# Fitting a nanobody to a winged helix domain

The target was an ArnR1-like winged helix-turn-helix domain-containing protein from the TACK group, possibly just one domain of it: MRQSLRALCSWQAFLVAEGAKALGQSEKSYRSKLRIYFDILKAIELDGAAKPTHIMYKANLSYERLSKYLEELLASGLIQVLQNDEAKLYTLSTKGKKFVKEVEKAIRFVSAFGIEI

The starting binder was a 120-residue nanobody: EVQLAESGGGLVEPGGSLRLSCAASGRISPGSDLGWGRQAPGKQRELVATIKRNGTKLYVDSVKGRFTISRDNAKNTVYLQMNSLKPEDTAVYYCNAKFQDYDGEEHDSWGQGTQVTVSS

Predicted starting complex, target first:
Amino acid sequence: MRQSLRALCSWQAFLVAEGAKALGQSEKSYRSKLRIYFDILKAIELDGAAKPTHIMYKANLSYERLSKYLEELLASGLIQVLQNDEAKLYTLSTKGKKFVKEVEKAIRFVSAFGIEI
Amino acid sequence: EVQLAESGGGLVEPGGSLRLSCAASGRISPGSDLGWGRQAPGKQRELVATIKRNGTKLYVDSVKGRFTISRDNAKNTVYLQMNSLKPEDTAVYYCNAKFQDYDGEEHDSWGQGTQVTVSS
Repeated sequence: MRQSLRALCSWQAFLVAEGAKALGQSEKSYRSKLRIYFDILKAIELDGAAKPTHIMYKANLSYERLSKYLEELLASGLIQVLQNDEAKLYTLSTKGKKFVKEVEKAIRFVSAFGIEI
Repeated sequence: EVQLAESGGGLVEPGGSLRLSCAASGRISPGSDLGWGRQAPGKQRELVATIKRNGTKLYVDSVKGRFTISRDNAKNTVYLQMNSLKPEDTAVYYCNAKFQDYDGEEHDSWGQGTQVTVSS
């Protein structure tokens, strides 16, 4: 039916995601910046104090991309670094915990209308 | 529930030292991470140092090398040795315990706070 051709009719977007159409499910590399921040902060929340390698795994990010986002999150005051000579861990600040809760609410709210962030 | 009682705060000159103590009344299962946070005027409370159940000590960069956290499990007490104090260290210092309940949810418990003032 024309539904799969409708995906072909958004062919420029389809060509851009050529190795993969299927919007929303094609590749995680097309996440919004807000979603990436949220995924990082949730990964940190689940561990309480998270190693970079665990954040990479849970948020599906390369080391280079994660390092850039962590710098941004530190500058925004959403995370803190706890460290010694052998280890460096990230934890949520008070603002970071609030940020996660508010974004979770927003995600739930918009999902009720069929919208994904 | 865990109750936390801090002591040892006070007024010191820059470059001075203080030792904070925190007695915890009760044990939390599974194990607890213990720590210290501080809140300066107009700022959010932030973690400063933590000592994990396995003995690993971690610090924020601004106090690393100057502050030392330790614990005495027999006394159920955590300490913060603060050396080379700076005016920027002025804050209310809070003892912190992190534990998981039986459902696996992580909880924070904080003490009432003790004032540390570093004034020239």

The site took in the target's strand residues Q80 to N84, A87, L89 and T91, a helix end and loop from E45 to A49, and the helical residues T94, K95 and K97. Numbering is sequential along each chain and follows no antibody scheme. All structures and binding effects here were computed, not measured, and may be mistaken.

## CDR2 and the target's strands

In the starting design, the first current lead, binder L58 rested against target L82, Q83, N84 and L89. The backbones of its neighbors K57 and Y59 hydrogen-bonded to target N84 and Q83, respectively.

The first mutant, L58I with Y59D, ranked far worse. No reliable binding pose emerged. Isoleucine branches closer to the backbone than leucine, and aspartate swaps a ring for a charge; either could have disturbed this stretch.

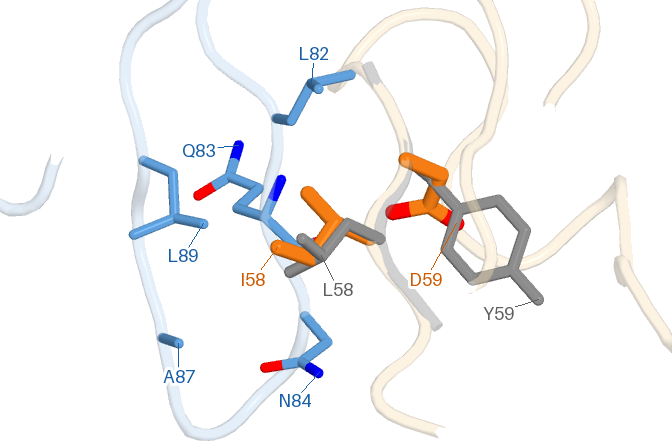
L58I and Y59D overlaid on the earlier pose near target L82, Q83 and N84, with old side chains gray, new ones orange and target residues blue. The close-ups each come from a single predicted structure, whose polar contacts are dashed; the text goes by what most predictions agree on, which may be fewer bonds.

Combining L58W, Y59L and E106I was also predicted to weaken binding greatly. The binder's placement became uncertain. Tryptophan may have been too bulky for the leucine's spot, but two other residues changed, including CDR3's E106, which had only grazed target E45 and G48.

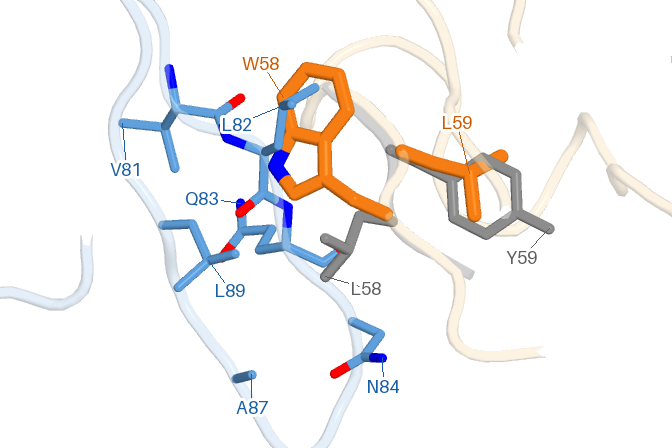
L58W and Y59L superimposed on the earlier pose beside target V81 to N84, A87 and L89.

Y59Q with E106T ranked about level with the current lead, which stayed. Glutamine kept the backbone pairing with target Q83 and added a hydrogen bond to that residue's backbone. T106 made no lasting contact, and binder K64 left target N84. The extra bond brought no net gain.

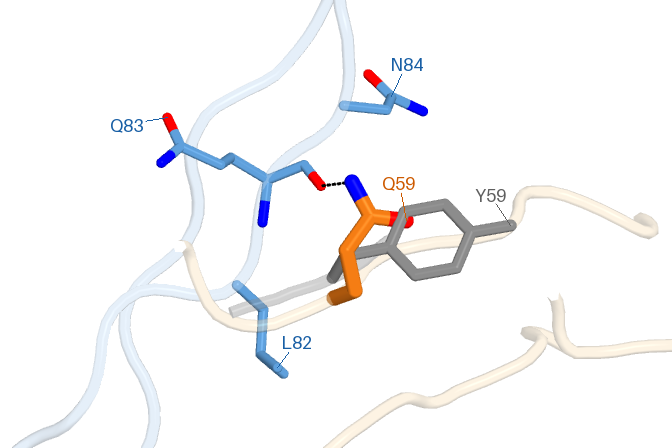
Y59Q next to target L82, Q83 and N84.

For K57F alone, the predicted effect was strongly negative. The mutant had no dependable pose. Lysine had bonded to target N84 through its backbone, which phenylalanine also has, so that contact does not explain the loss.

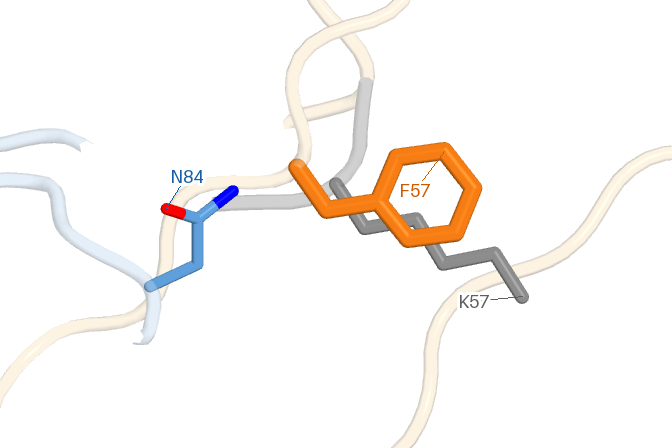
K57F placed on the earlier pose near target N84.

Y59F left predicted affinity essentially unchanged and was not adopted. The backbone bond to target Q83 survived, suggesting that the tyrosine's hydroxyl contributed little.

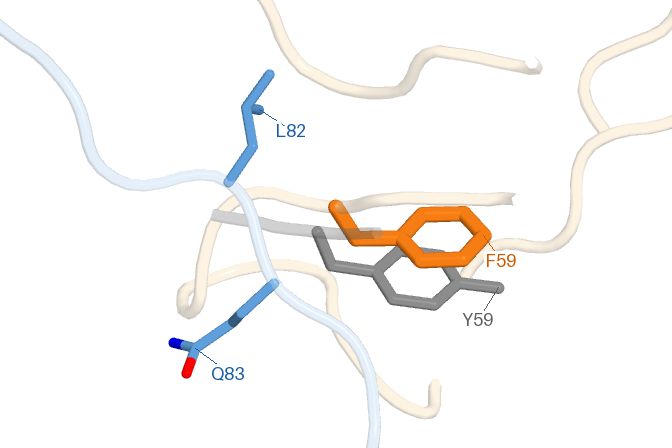
Y59F beside target L82 and Q83.

A mutant carrying T50P, L58I and E106R was far inferior by the score. It could not be placed with confidence. Binder T50 had only brushed target L82, but proline removes a backbone hydrogen-bond donor and might have distorted the nanobody's strand. The other two mutations were suspects too.

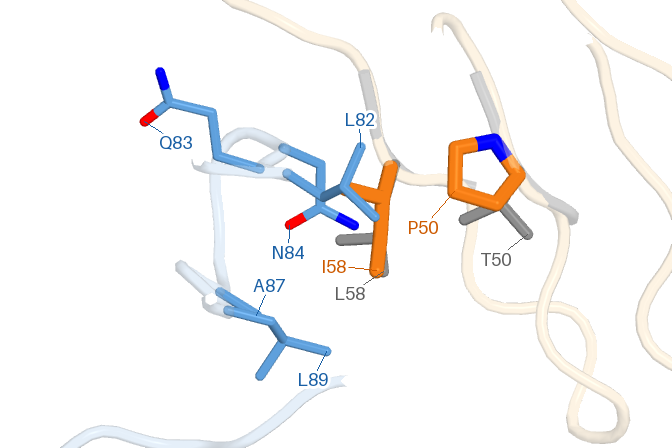
L58I and T50P overlaid on the earlier pose by target L82, N84 and L89.

With L58H alone, the binder was predicted to bind much more weakly. No convincing pose remained, and this time position 58 was solely responsible. A polar imidazole was probably a poor replacement for leucine against the greasy target residues L82 and L89.

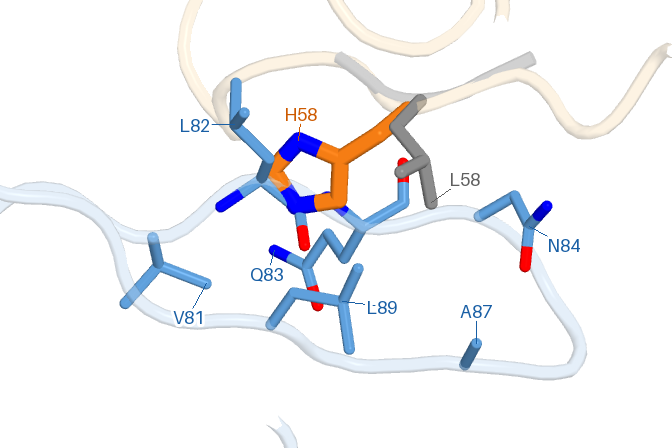
L58H superimposed on the earlier pose among target V81 to N84, A87 and L89.

T56V, L58Y and E106D together ranked worse. Again the pose was uncertain. Binder T56 had scarcely reached target N84, so L58Y altered the most substantial contact of the three. Its hydroxyl may have been unwelcome there, though the mutant did not isolate it.

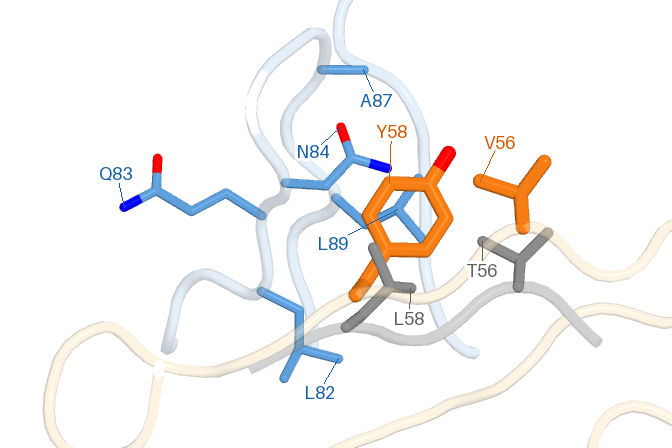
L58Y and T56V near target L82, Q83, N84, A87 and L89.

## CDR2, CDR3 and the target's helices

Y59L, K98R and D108R were expected to reduce affinity sharply. No trustworthy complex was found. Target K97 had formed a salt bridge with binder D108 while lying close to the like-charged binder K98. Arginine at both positions removed the favorable pairing and added positive charge, a plausible source of repulsion.

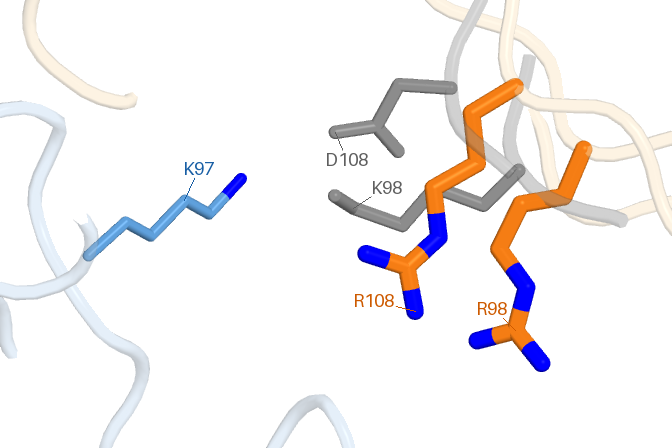
D108R and K98R overlaid on the earlier pose near target K97.

The combination of T56N, L58S and D108Y ranked far below the current lead. It had no settled pose. Serine offered little to cover target L82 and L89, and tyrosine could not form the salt bridge to target K97, so two anchors were probably weakened at once.

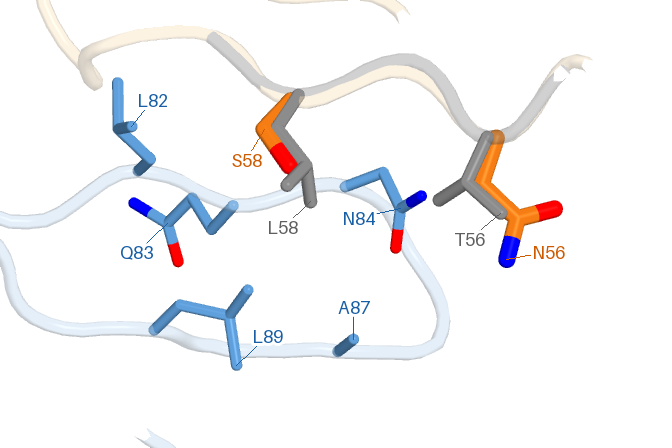
L58S and T56N placed on the earlier pose by target L82, N84 and L89.

Changing three consecutive residues with K57R, L58V and Y59K had a large negative predicted effect. The pose was again unreliable. Valine's shorter reach may have thinned the packing against the target's strands, but its share could not be separated from its neighbors'.

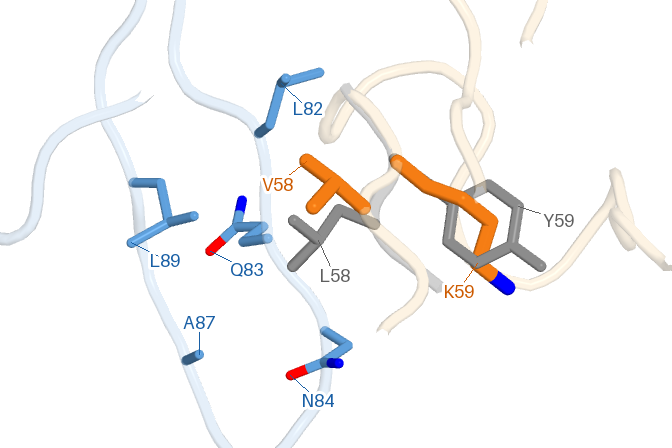
L58V and Y59K superimposed on the earlier pose beside target L82 to N84, A87 and L89.

Q100R with E106Y was predicted to bind more tightly, and became the current lead. Binder Q100 had made no lasting contact, whereas arginine hydrogen-bonded to the backbone of target L46. Y106 lay against target D47 and G48, where glutamate had made only glancing contact. Trading an acid for a ring and adding a positive charge plausibly suited the target's acidic E45 and D47, though neither mutation was tested alone. Binder K98 also gained contact with target G48, and binder L58 with target A87.

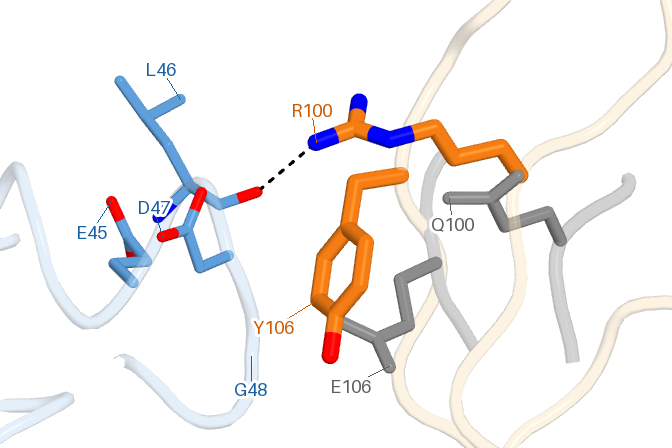
E106Y and Q100R beside target E45, L46, D47 and G48.

On this new background, D108G ranked worse. The salt bridge to target K97 disappeared, as did the recent contacts with target G48 by K98 and target A87 by L58. The charge pair apparently mattered, although glycine's flexibility may also have loosened CDR3.

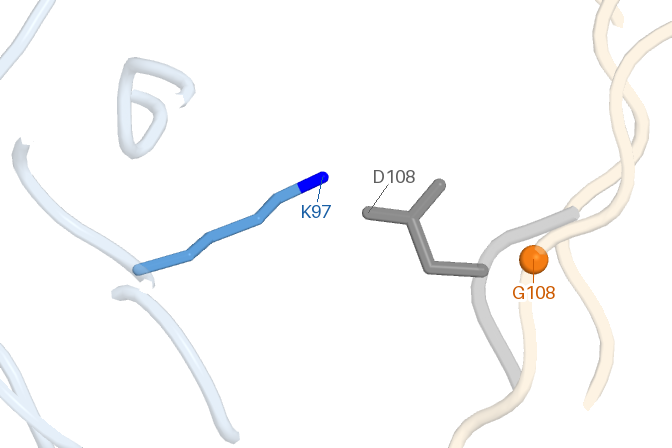
D108G near target K97.

K98W was far superior by the score and took over as the current lead. The lysine had touched target G48; tryptophan packed against target E45 and K97. A broad, neutral ring can cover the hydrocarbon portions of those side chains, and it removed a positive charge from near target K97, which probably helped too. Elsewhere, binder K52 gained hydrogen bonds to the backbones of target D47 and A49, while binder Q44 lost its bonds to target G77 and K95.

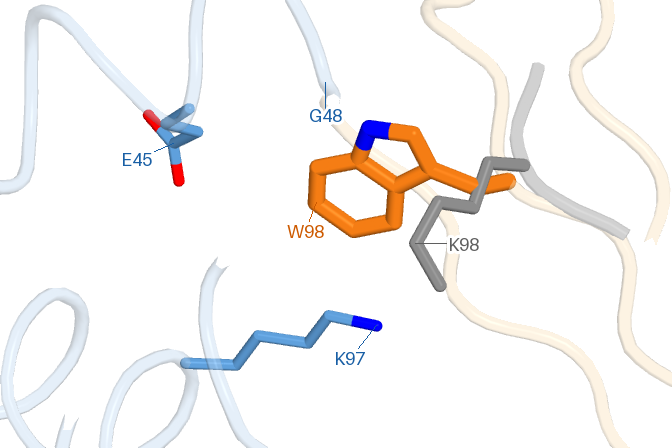
K98W near target E45, G48 and K97, with the old binder overlaid on the new pose.

## CDR1, CDR2 and the strand face

Y59Q, now tried by itself, was expected to reduce affinity. As before, it kept the backbone pairing and added a bond to target Q83. Binder Y106 gained contact with target L46, but binder K64 stopped packing against target Q83 and N84. The aromatic ring may have helped support that neighboring lysine. A mutation that had looked harmless alongside E106T carried a cost in this setting.

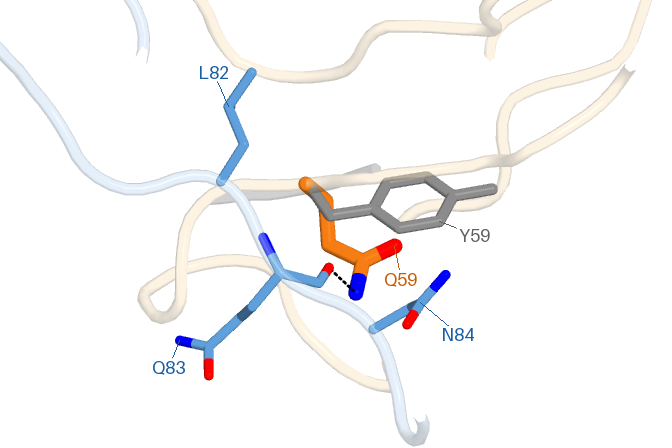
Y59Q alongside target L82, Q83 and N84.

T50N with K57T ranked below the current lead. Binder T50 had by now settled against target L82, and the more polar asparagine hardly reached it. T57 preserved the backbone bond to target N84. Binder W98 lost target E45, and binder K64 lost target Q83 and N84. Hydrogen bonds regained by binder Q44 and R45 apparently did not make up for the poorer packing.

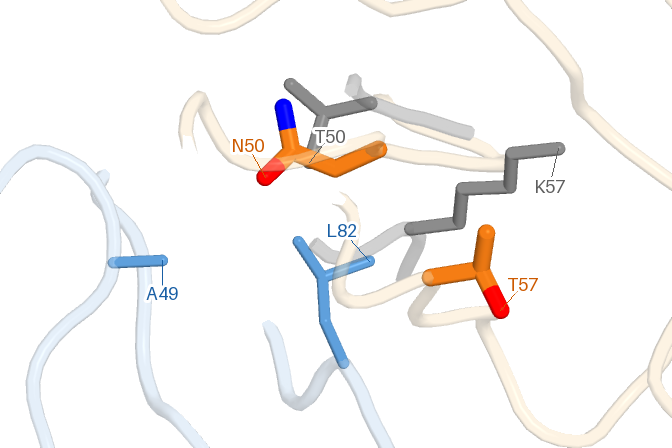
K57T and T50N with target A49 and L82.

For D33L, L58F and Y102S, the predicted effect was positive, making this mutant the current lead. In CDR1, D33 had just skimmed target D47 and G48; leucine packed against target G48 and A49 and removed a negative charge from beside D47. F58 kept all the leucine's partners and extended to target A87. Unlike histidine or tyrosine, phenylalanine has a wholly nonpolar ring, and it is smaller than tryptophan, which may explain its fit. Position 102 stayed clear of the target.

The framework also shifted: binder Q44 and R45 bonded to target K95 and T94, and binder L47 met target T91, while binder K52 gave up its hydrogen bonds. No single mutation could be credited with the gain.

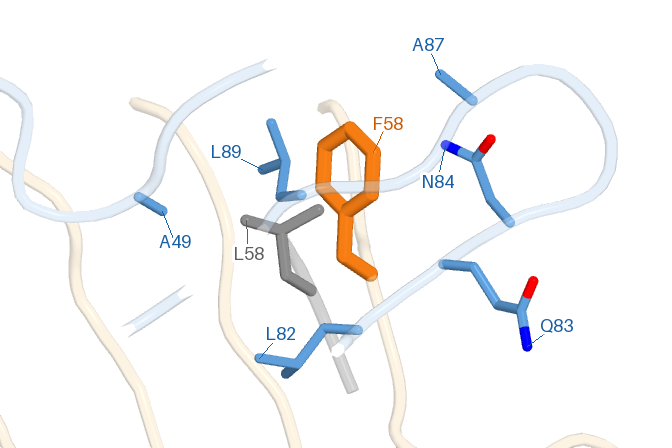
L58F with target A49, L82, Q83, N84, A87 and L89.

K52L with D103P made no appreciable difference to predicted affinity and was not kept. Binder K52 had only a faint contact with target L89, and leucine had no stable one. Position 103 stayed off the target before and after, so both mutations appeared peripheral.

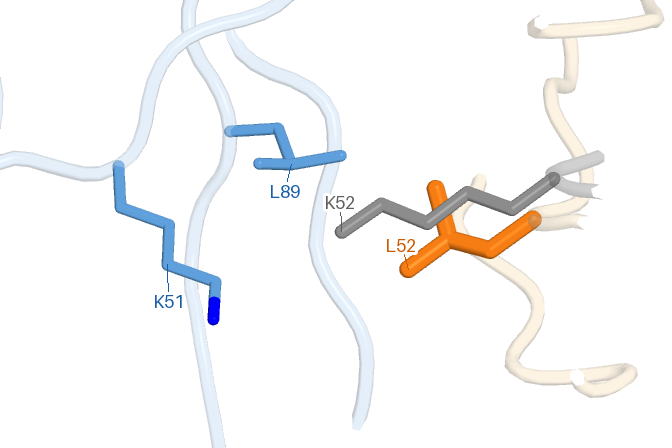
K52L near target K51 and L89.

## The whole interface

The best design carried D33L, L58F, K98W, Q100R, Y102S and E106Y, and ranked far better than the start, with a confidently predicted interface. In its model, binder W98 lay against target L46, D47 and G48, while binder Y106 packed against and hydrogen-bonded to target E45.

Its sequence was: EVQLAESGGGLVEPGGSLRLSCAASGRISPGSLLGWGRQAPGKQRELVATIKRNGTKFYVDSVKGRFTISRDNAKNTVYLQMNSLKPEDTAVYYCNAWFRDSDGEYHDSWGQGTQVTVSS

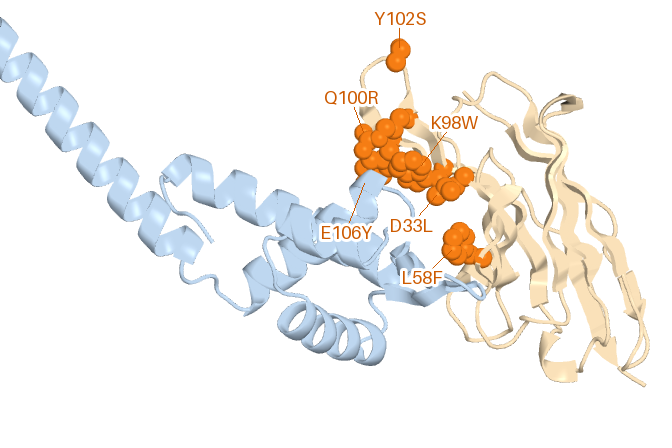
The final complex, with the target pale blue, the binder pale orange and side chains that differ from the start as orange spheres.

Along the target's strands, the predictions favored leucine or phenylalanine at binder position 58, covering target L82 and L89, flanked by backbone bonds from positions 57 and 59 to target N84 and Q83. Lysine at 57 and an aromatic residue at 59 were the safest choices. The framework supplied further support, with binder Q44, R45, L47, D61 and K64 meeting target K95, T94, Q80, Q83 and D85, respectively.

Around target E45 to A49, the predictions favored tryptophan at binder position 98, arginine at 100, tyrosine at 106 and leucine at 33, though only the tryptophan was tested alone. Aspartate at 108 was preferred as the partner for target K97.

The changes to avoid were phenylalanine at 57, histidine at 58 and loss of the acid at 108. With less certainty, because other mutations came with them, the predictions also argued against small, beta-branched, hydroxyl-bearing or very bulky residues at 58, and against added positive charge facing target K97.